# Minibinder substitutions against a PepSY-like protein from Acidaminococcaceae

Target sequence: MEKIRVITLCFVLLFGFASFTHAELPASRIALGVQLGAKFEDAKNVFGVPERVTMEEVKSEAYGDFVESTFIYEKESIIVKFYNENAWRIESNGKNGWATPDGVTVGMSLKDMYARLGKEDIKNPAENGETLYWYNHDTKQQVNVGNLYVFVKNGRVSRIVIAYQ

Starting minibinder, 78 residues: MLEIRAFLYNIEENKFVKFKAYSEKEALEELRKTLKEMGAEEFFEEVEREVKEFLADKNKTQVSIILGDVIIVVVVKR

Predicted structure:
């Protein structure tokens, strides 16, 4: 009797510990048409030629001088931002059918988002009546691991952002 | 008065150039010069064709041209 109770207790603690380590999304699940680090040609091949591009030379002592390019897809409400030639941020800001690998898309209910992603790492209020559900908030950051930001307004996904921190 | 702004970025050369021009002729001359300086003059014929089509379309204020490692943005203010 006593030995069986001890085994059951250890088993519960082991499962609890495993659940704690289960929260992170691998980099392959943090994509929206392309992955972070994608080149200009990759974005063009997937999303087409953007309707608008902005480019700005940025002076930075910390990172060196670089060019920030932004591809703006107005019809689809997609934005891709580049640090030099590499995508560091991708946004879906409208109901356009683009989805993450887990199938999260703008217009999806909060319930359906949770069914696909599970509990967020951080939940914060955001601008314009949105609530931010932040996945991959991890201080043990790898260079290639990005964040998934899902914004929810009136119980539905209003925009999706993937970005390096 | 026509004001044409151009932004060119060659990734491989890590060169960024911007200029203003006040006519189609001036803009195309400067585009050719800039493409030559960035080692991308082979793209000039296609760039010229796209810019001419763009400037003829009164409904457009910007065109984006992506050719290999070169991005060109041309903006017009009428």
């Amino acid at each position: 009797m006593e030995k069986i109770r001890v085994i059951t207790l250890c088993f519960v603690l082991l499962f609890g510990f495993a659940s704690f380590t289960h929260a992170e999304l691998p980099a392959s699940r943090i994509a929206l048409g392309v992955q972070l680090g994608a080149k200009f040609e990759d974005a063009k091949n997937v999303f087409g030629v953007p309707e608008r591009v902005t480019m700005e030379e940025v002076k930075s002592e910390a990172y060196g001088d670089f060019v920030e390019s932004t591809f703006i897809y107005e019809k689809e409400s997609i934005i891709v931002k580049f640090y030099n030639e590499n995508a560091w941020r991708i946004e879906s800001n409208g109901k356009n059918g683009w989805a993450t690998p887990d199938g999260v898309t703008v217009g999806m209910s909060l319930k359906d988002m949770y069914a696909r992603l599970g509990k967020e790492d951080i939940k914060n209020p955001a601008e314009n009546g949105e609530t931010l559900y932040w996945y991959n908030h991890d201080t043990k950051q790898q260079v290639n691991v990005g964040n998934l930001y899902v914004f929810v307004k009136n119980g539905r996904v209003s925009r999706i952002v993937i970005a390096y921190q | 008065m026509l004001e044409i702004r151009a932004f060119l970025y060659n990734i491989e050369e890590n060169k960024f150039v911007k200029f203003k021009a006040y006519s189609e002729k001036e803009a195309l001359e400067e585009l050719r010069k800039t493409l030559k300086e960035m080692g991308a003059e082979e793209f000039f014929e296609e760039v010229e064709r796209e810019v001419k089509e763009f400037l003829a379309d009164k409904n457009k204020t910007q065109v984006s041209i992506i050719l290999g490692d070169v991005i060109i943005v041309v903006v017009v203010k009428r």

The target is a beta-lactamase-inhibitor-like, PepSY-like protein from Acidaminococcaceae. The site spans helical residues Phe40, Glu41 and Lys44, loop residues Val49, Pro50 and Glu85, and a sheet that includes Glu51 through Glu57, Val67 and Phe71. The binder meets it mainly with residues from four strands.

All structures and outcomes here are computed, and no affinity is measured. Each variant is made from, and compared with, the best design so far, called the working design.

## 1. F7L

F7L is predicted to be harmless. Binder Phe7, on strand 1, only grazes target Met55, so there may be little to lose with a smaller hydrophobic side chain. The variant has no reliable pose, leaving its contacts uncertain, and the starting sequence remains the working design.

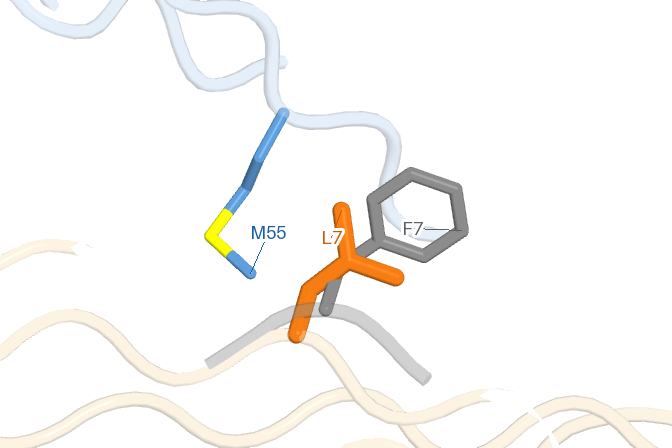
F7L beside target Met55, with the old side chain in gray, the new one in orange and target residues in blue. In every panel, a dashed line is a polar contact in that particular model; some don't hold up in repeat predictions, and the text doesn't count them.

## 2. Y9S

Y9S is expected to hurt and is dropped. Binder Tyr9, on strand 1, rests against target Phe40, Val67 and Asn84. A small, polar serine probably cannot cover this largely hydrophobic patch, although the variant's pose is too uncertain to confirm that.

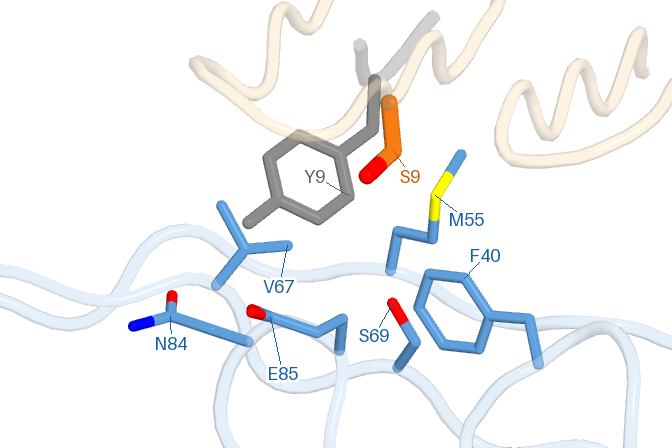
Y9S laid onto the earlier design's pose, near target Phe40, Val67 and Asn84.

## 3. R5K

With R5K, predicted affinity increases sharply. Binder Arg5, on strand 1, has no stable contact, whereas Lys5 forms a salt bridge with target Glu57. The pose shifts: binder Lys18 also pairs with Glu57, Tyr9 reaches target Glu85 and Ile11 reaches target Glu41, while binder Ile71 leaves target Met55.

Arginine and lysine are both positive, so the gain probably reflects side-chain geometry and the new pose. R5K enters the working design.

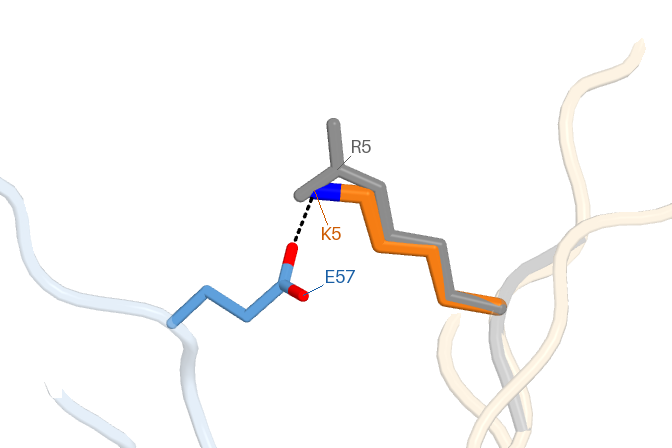
R5K near target Glu57, with the old binder laid onto the new pose.

## 4. I72V

I72V scores about level with the working design. Neither isoleucine nor valine makes a lasting target contact from this position on binder strand 4, which fits the lack of effect. The working design keeps Ile72.

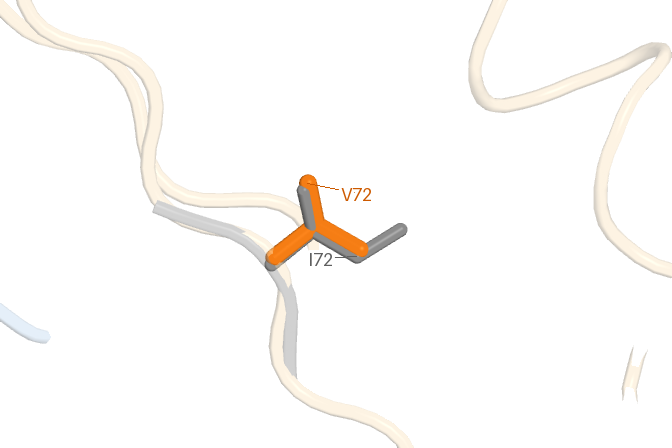
I72V, with no target residue close enough to be drawn.

## 5. K18H

Predicted binding is much weaker with K18H. Binder Lys18, on strand 2, lies against target Glu57 and forms a salt bridge with it. Histidine, shorter and mostly uncharged at neutral pH, only brushes that residue, which probably explains much of the loss. Binder Tyr9 also loses target Glu85, and binder Ile66 loses target Val53. Lys18 stays.

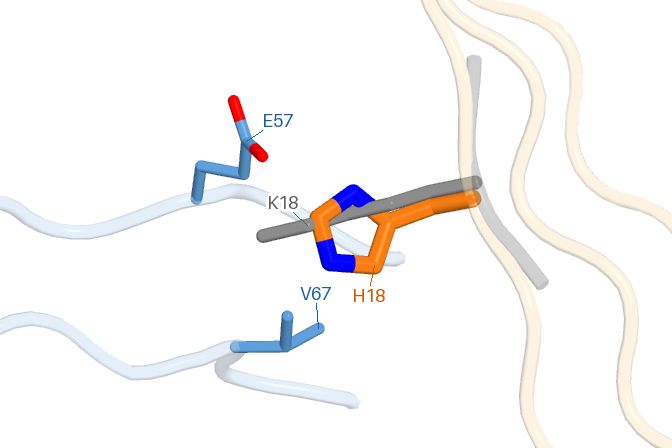
K18H beside target Glu57 and Val67.

## 6. F16W

F16W is predicted to be helpful. Binder Phe16, on strand 2, contacts target Met55 and Val67. The larger tryptophan keeps both and extends to target Phe40, plausibly burying more hydrophobic surface. Elsewhere, binder Gly68 gains a backbone hydrogen bond to target Lys44, while binder Tyr9 and Ile66 lose contact with target Glu85 and Pro50, respectively. Trp16 is carried forward.

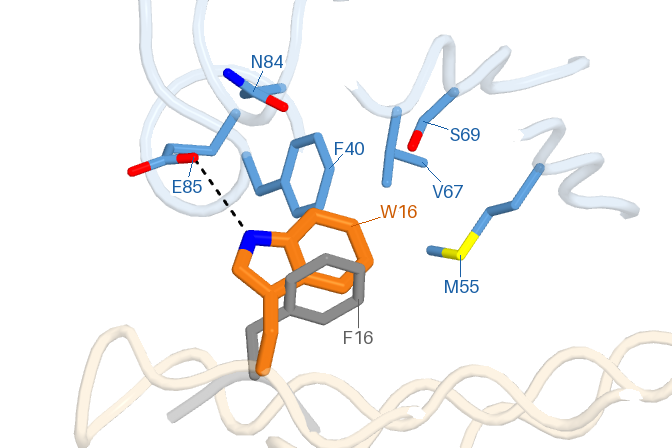
F16W among target Phe40, Met55 and Val67.

## 7. I66F and I71P

Together, I66F and I71P score far below the working design. Binder Ile66, on strand 3, sits against target Val49 and Val53, and binder Ile71, on strand 4, against target Phe40, Val53 and Phe71. The variant has no dependable pose.

Proline lacks the backbone NH used in strand pairing, and phenylalanine may crowd its neighbors, but the two effects cannot be separated here. Neither substitution is kept.

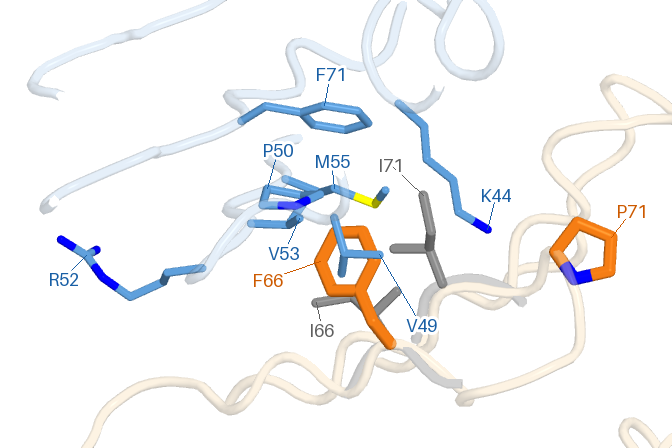
I66F and I71P laid onto the earlier design's pose, near target Val49, Val53 and Phe71.

## 8. I71M

Predicted affinity decreases with I71M. Methionine at binder position 71 keeps isoleucine's contacts with target Phe40 and Phe71 but loses target Val53. A compact, branched side chain seems to fit this spot better than a long, flexible one, even though both are hydrophobic. Ile71 stays.

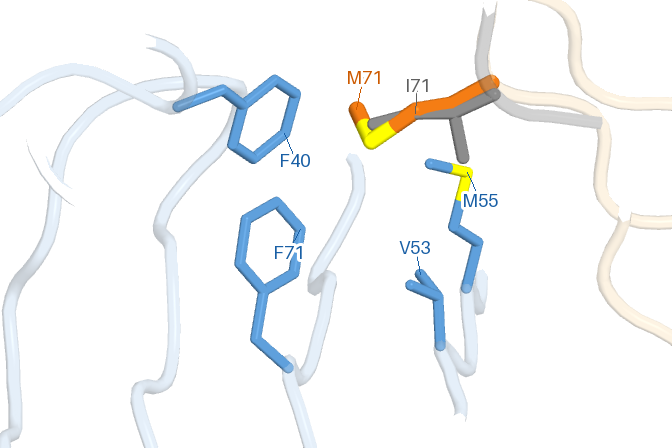
I71M among target Phe40, Val53 and Phe71.

## 9. Y9W and K18V

The combination of Y9W and K18V is expected to hurt badly. Binder Trp9 keeps tyrosine's contact with target Phe40 and adds target Phe71, but Val18 cannot form lysine's salt bridge and hardly reaches target Glu57. Nearby packing rearranges: binder Ile11 moves from target Glu41 to Lys44, and binder Trp16 and Ile66 lose target Met55 and Val53, respectively.

The missing salt bridge is a plausible cause, given K18H, but the effect of Trp9 alone is unknown. Both substitutions are dropped.

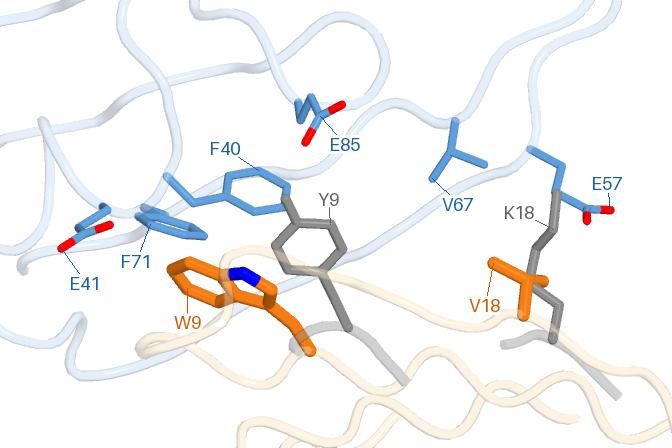
Y9W and K18V, with target Phe40, Glu57 and Phe71.

## 10. I11A

I11A is predicted to be very harmful. Binder Ile11, in the loop between strands 1 and 2, lies against target Glu41. Alanine touches target Lys44 instead, and binder Ile66 loses target Val53. A lone methyl group probably covers too little of the target's helix. The variant is set aside.

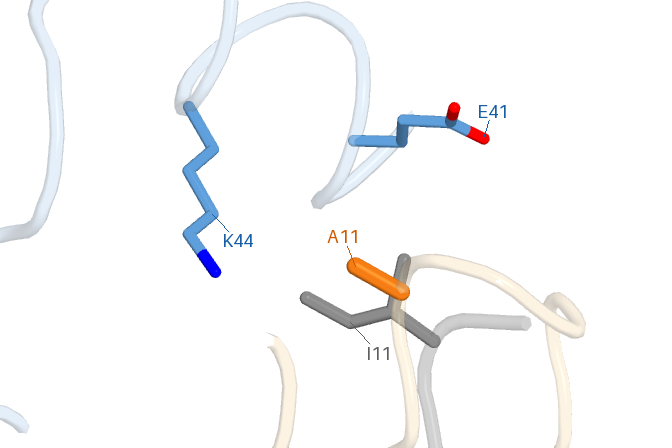
I11A beside target Glu41 and Lys44.

## 11. I11F

Predicted binding is stronger with I11F. Binder Phe11 keeps the contact with target Glu41 and adds Phe40, Lys44, Val49, Pro50 and Phe71. The ring appears to fill a pocket lined by hydrophobic residues and the aliphatic parts of charged side chains, which also fits the loss seen with alanine.

Binder Ile66 moves from target Val49 and Val53 to Glu51 and Arg52, and binder Gly68 gives up its hydrogen bond to target Lys44. Phe11 joins the working design.

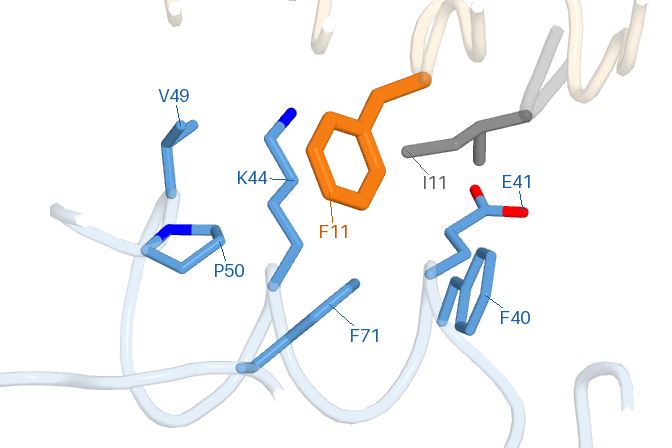
I11F among target Phe40, Glu41, Lys44, Val49, Pro50 and Phe71.

## 12. W16F and I72V

The variant with W16F and I72V scores above the working design. Back to phenylalanine, binder residue 16 keeps target Phe40 and Met55 and trades Val67 for Glu85. Binder residue 72 still makes no lasting target contact.

The smaller ring may fit better now that binder Phe11 also sits against target Phe40. However, I72V was tried alone only in an earlier background, so neither substitution can take the credit. Both are carried forward.

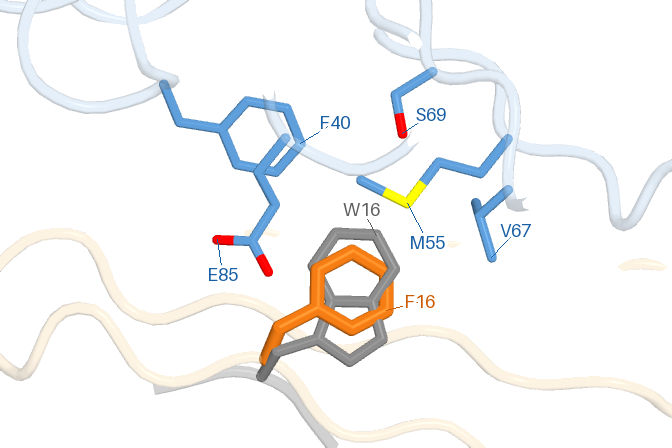
W16F among target Phe40, Met55, Val67 and Glu85.

## 13. F7L and Q62V

Predicted affinity decreases steeply when F7L is combined with Q62V. By now, binder Phe7 lies across target Met55, Glu56, Glu57 and Val67. Binder Gln62, on strand 3, rests on target Thr54 and hydrogen bonds to the backbone of Met55.

The variant cannot be placed with confidence. Valine has no side-chain group for that hydrogen bond, and F7L, though neutral earlier, now replaces a well-engaged ring. Either could contribute, and neither is kept.

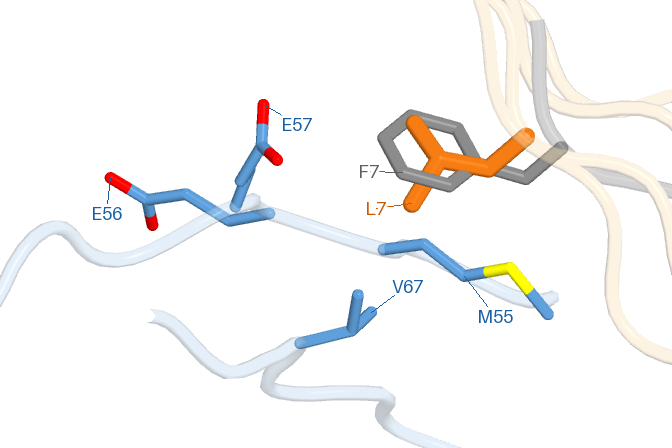
F7L beside target Met55, Glu56, Glu57 and Val67.

## 14. I71Y

I71Y scores far below the working design. Binder Ile71 fits against target Val53 and Phe71, while the tyrosine variant yields no reliable pose. A bulky ring with a polar hydroxyl may not suit that space, in line with the preference for a compact side chain suggested by I71M. Ile71 is retained.

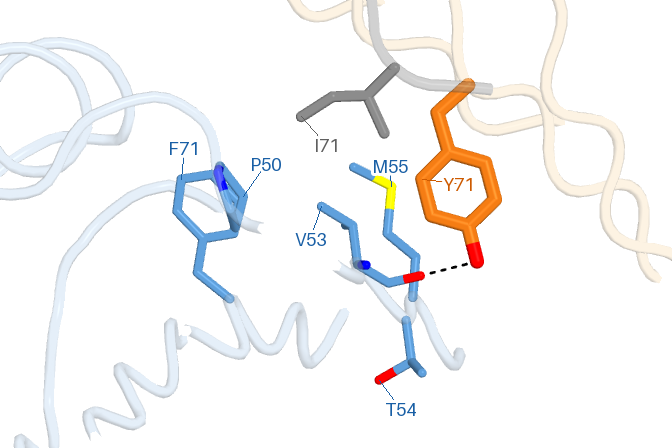
I71Y near target Val53, Met55 and Phe71.

## 15. N14I

N14I is expected to hurt considerably. Binder Asn14, on strand 2, only skims target Glu85, whereas isoleucine settles against both Glu85 and Phe40. Other contacts disappear: binder Phe7 with target Glu57, Phe11 with target Val49, and Phe16 with target Glu85.

The new side chain may displace its neighbors, but the contacts do not clearly explain so large a loss. Asn14 stays.

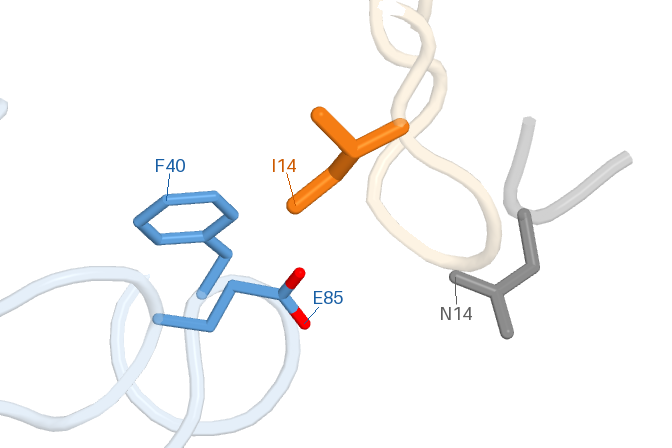
N14I near target Phe40 and Glu85, with the old binder laid onto the new pose.

## 16. K5E

With K5E, predicted binding is far weaker. Binder Lys5 forms a salt bridge with target Glu57, while Glu5 holds no stable contact and is probably repelled by this acidic stretch. The pose shifts. Binder Tyr9 gains target Val67 and a hydrogen bond to Asn84, but binder Phe7 loses target Glu57 and Val67, and binder Phe11 loses target Glu41. The working design keeps Lys5.

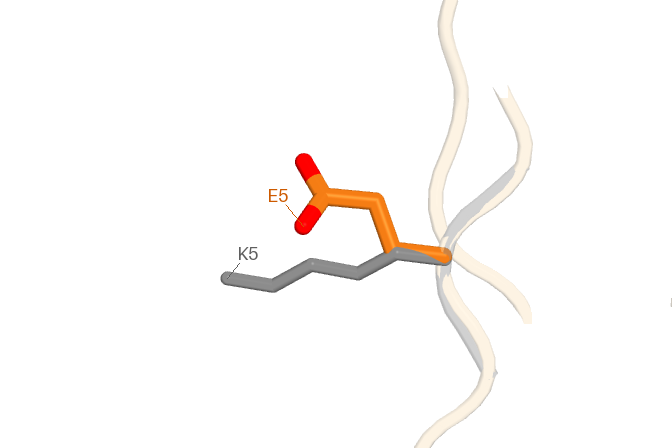
K5E with the old binder laid onto the new pose and no target residue close enough to be drawn.

## 17. Q62F

Q62F is predicted to be strongly harmful. Phenylalanine cannot reproduce the hydrogen bond from binder Gln62 to the backbone of target Met55, and it may be too bulky beside target Thr54. This remains an inference, as the variant's pose is uncertain. The substitution is dropped.

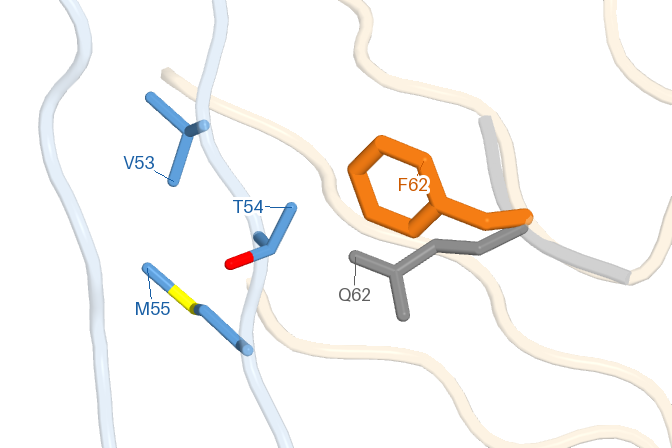
Q62F laid onto the earlier design's pose, near target Val53, Thr54 and Met55.

## 18. Q62R

Predicted affinity decreases greatly with Q62R. Binder Arg62 forms a salt bridge with target Glu56 but gives up glutamine's contact with Thr54 and its hydrogen bond to the Met55 backbone. Binder Ser64 and Val73 also lose their packing against target Val53. The new charge pair apparently cannot replace a close fit along this strand, and Gln62 stays.

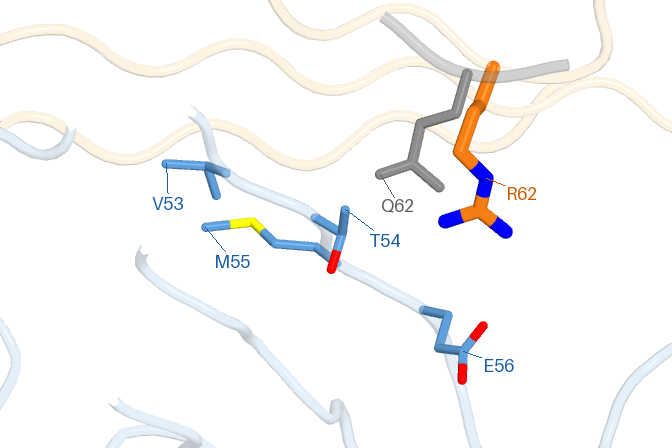
Q62R beside target Val53, Thr54, Met55 and Glu56.

## The resulting design

The best design overall is variant 12, which differs from the start by R5K, I11F and I72V. It scores far above the starting design, and its predicted interface is confident.

Final sequence: MLEIKAFLYNFEENKFVKFKAYSEKEALEELRKTLKEMGAEEFFEEVEREVKEFLADKNKTQVSIILGDVIVVVVVKR

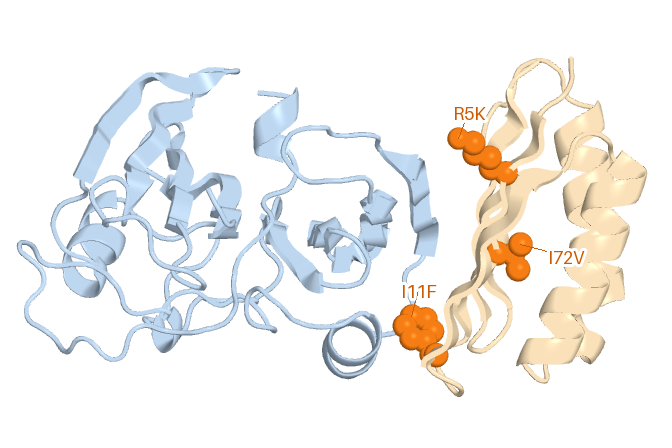
The final complex, with the target in pale blue, the binder in pale orange and side chains that differ from the start as orange spheres.

## What this target wants from a binder

The predictions favor a core of aromatic binder residues. Phe11 fills the pocket between target Phe40, Lys44, Val49, Pro50 and Phe71, where isoleucine does less well and alanine much less. Tyr9 and Phe16 also cover target Phe40, and Phe7 lies over target Met55 and Val67. Whether tryptophan or phenylalanine is preferable at binder position 16 may depend on its neighbors.

At target Glu57, the predictions favor lysines at binder positions 5 and 18. Arginine or glutamate at 5 and histidine at 18 all fare much worse.

Along the target strand from Glu51 to Met55, the models favor a close fit. Binder Gln62 and Ser64 hydrogen bond to the backbone of target Met55 and Val53, while binder Ile66, Ile71 and Val73 supply compact hydrophobic packing. Binder Asp69 adds a salt bridge to target Lys44, though no variant tests it.

The predictions argue against small side chains at binder positions 9 and 11, methionine or tyrosine at 71, isoleucine at 14, and phenylalanine or arginine at 62. They favor a new contact mainly when it fits without costing the hydrogen bonds, salt bridges and packing that matter nearby.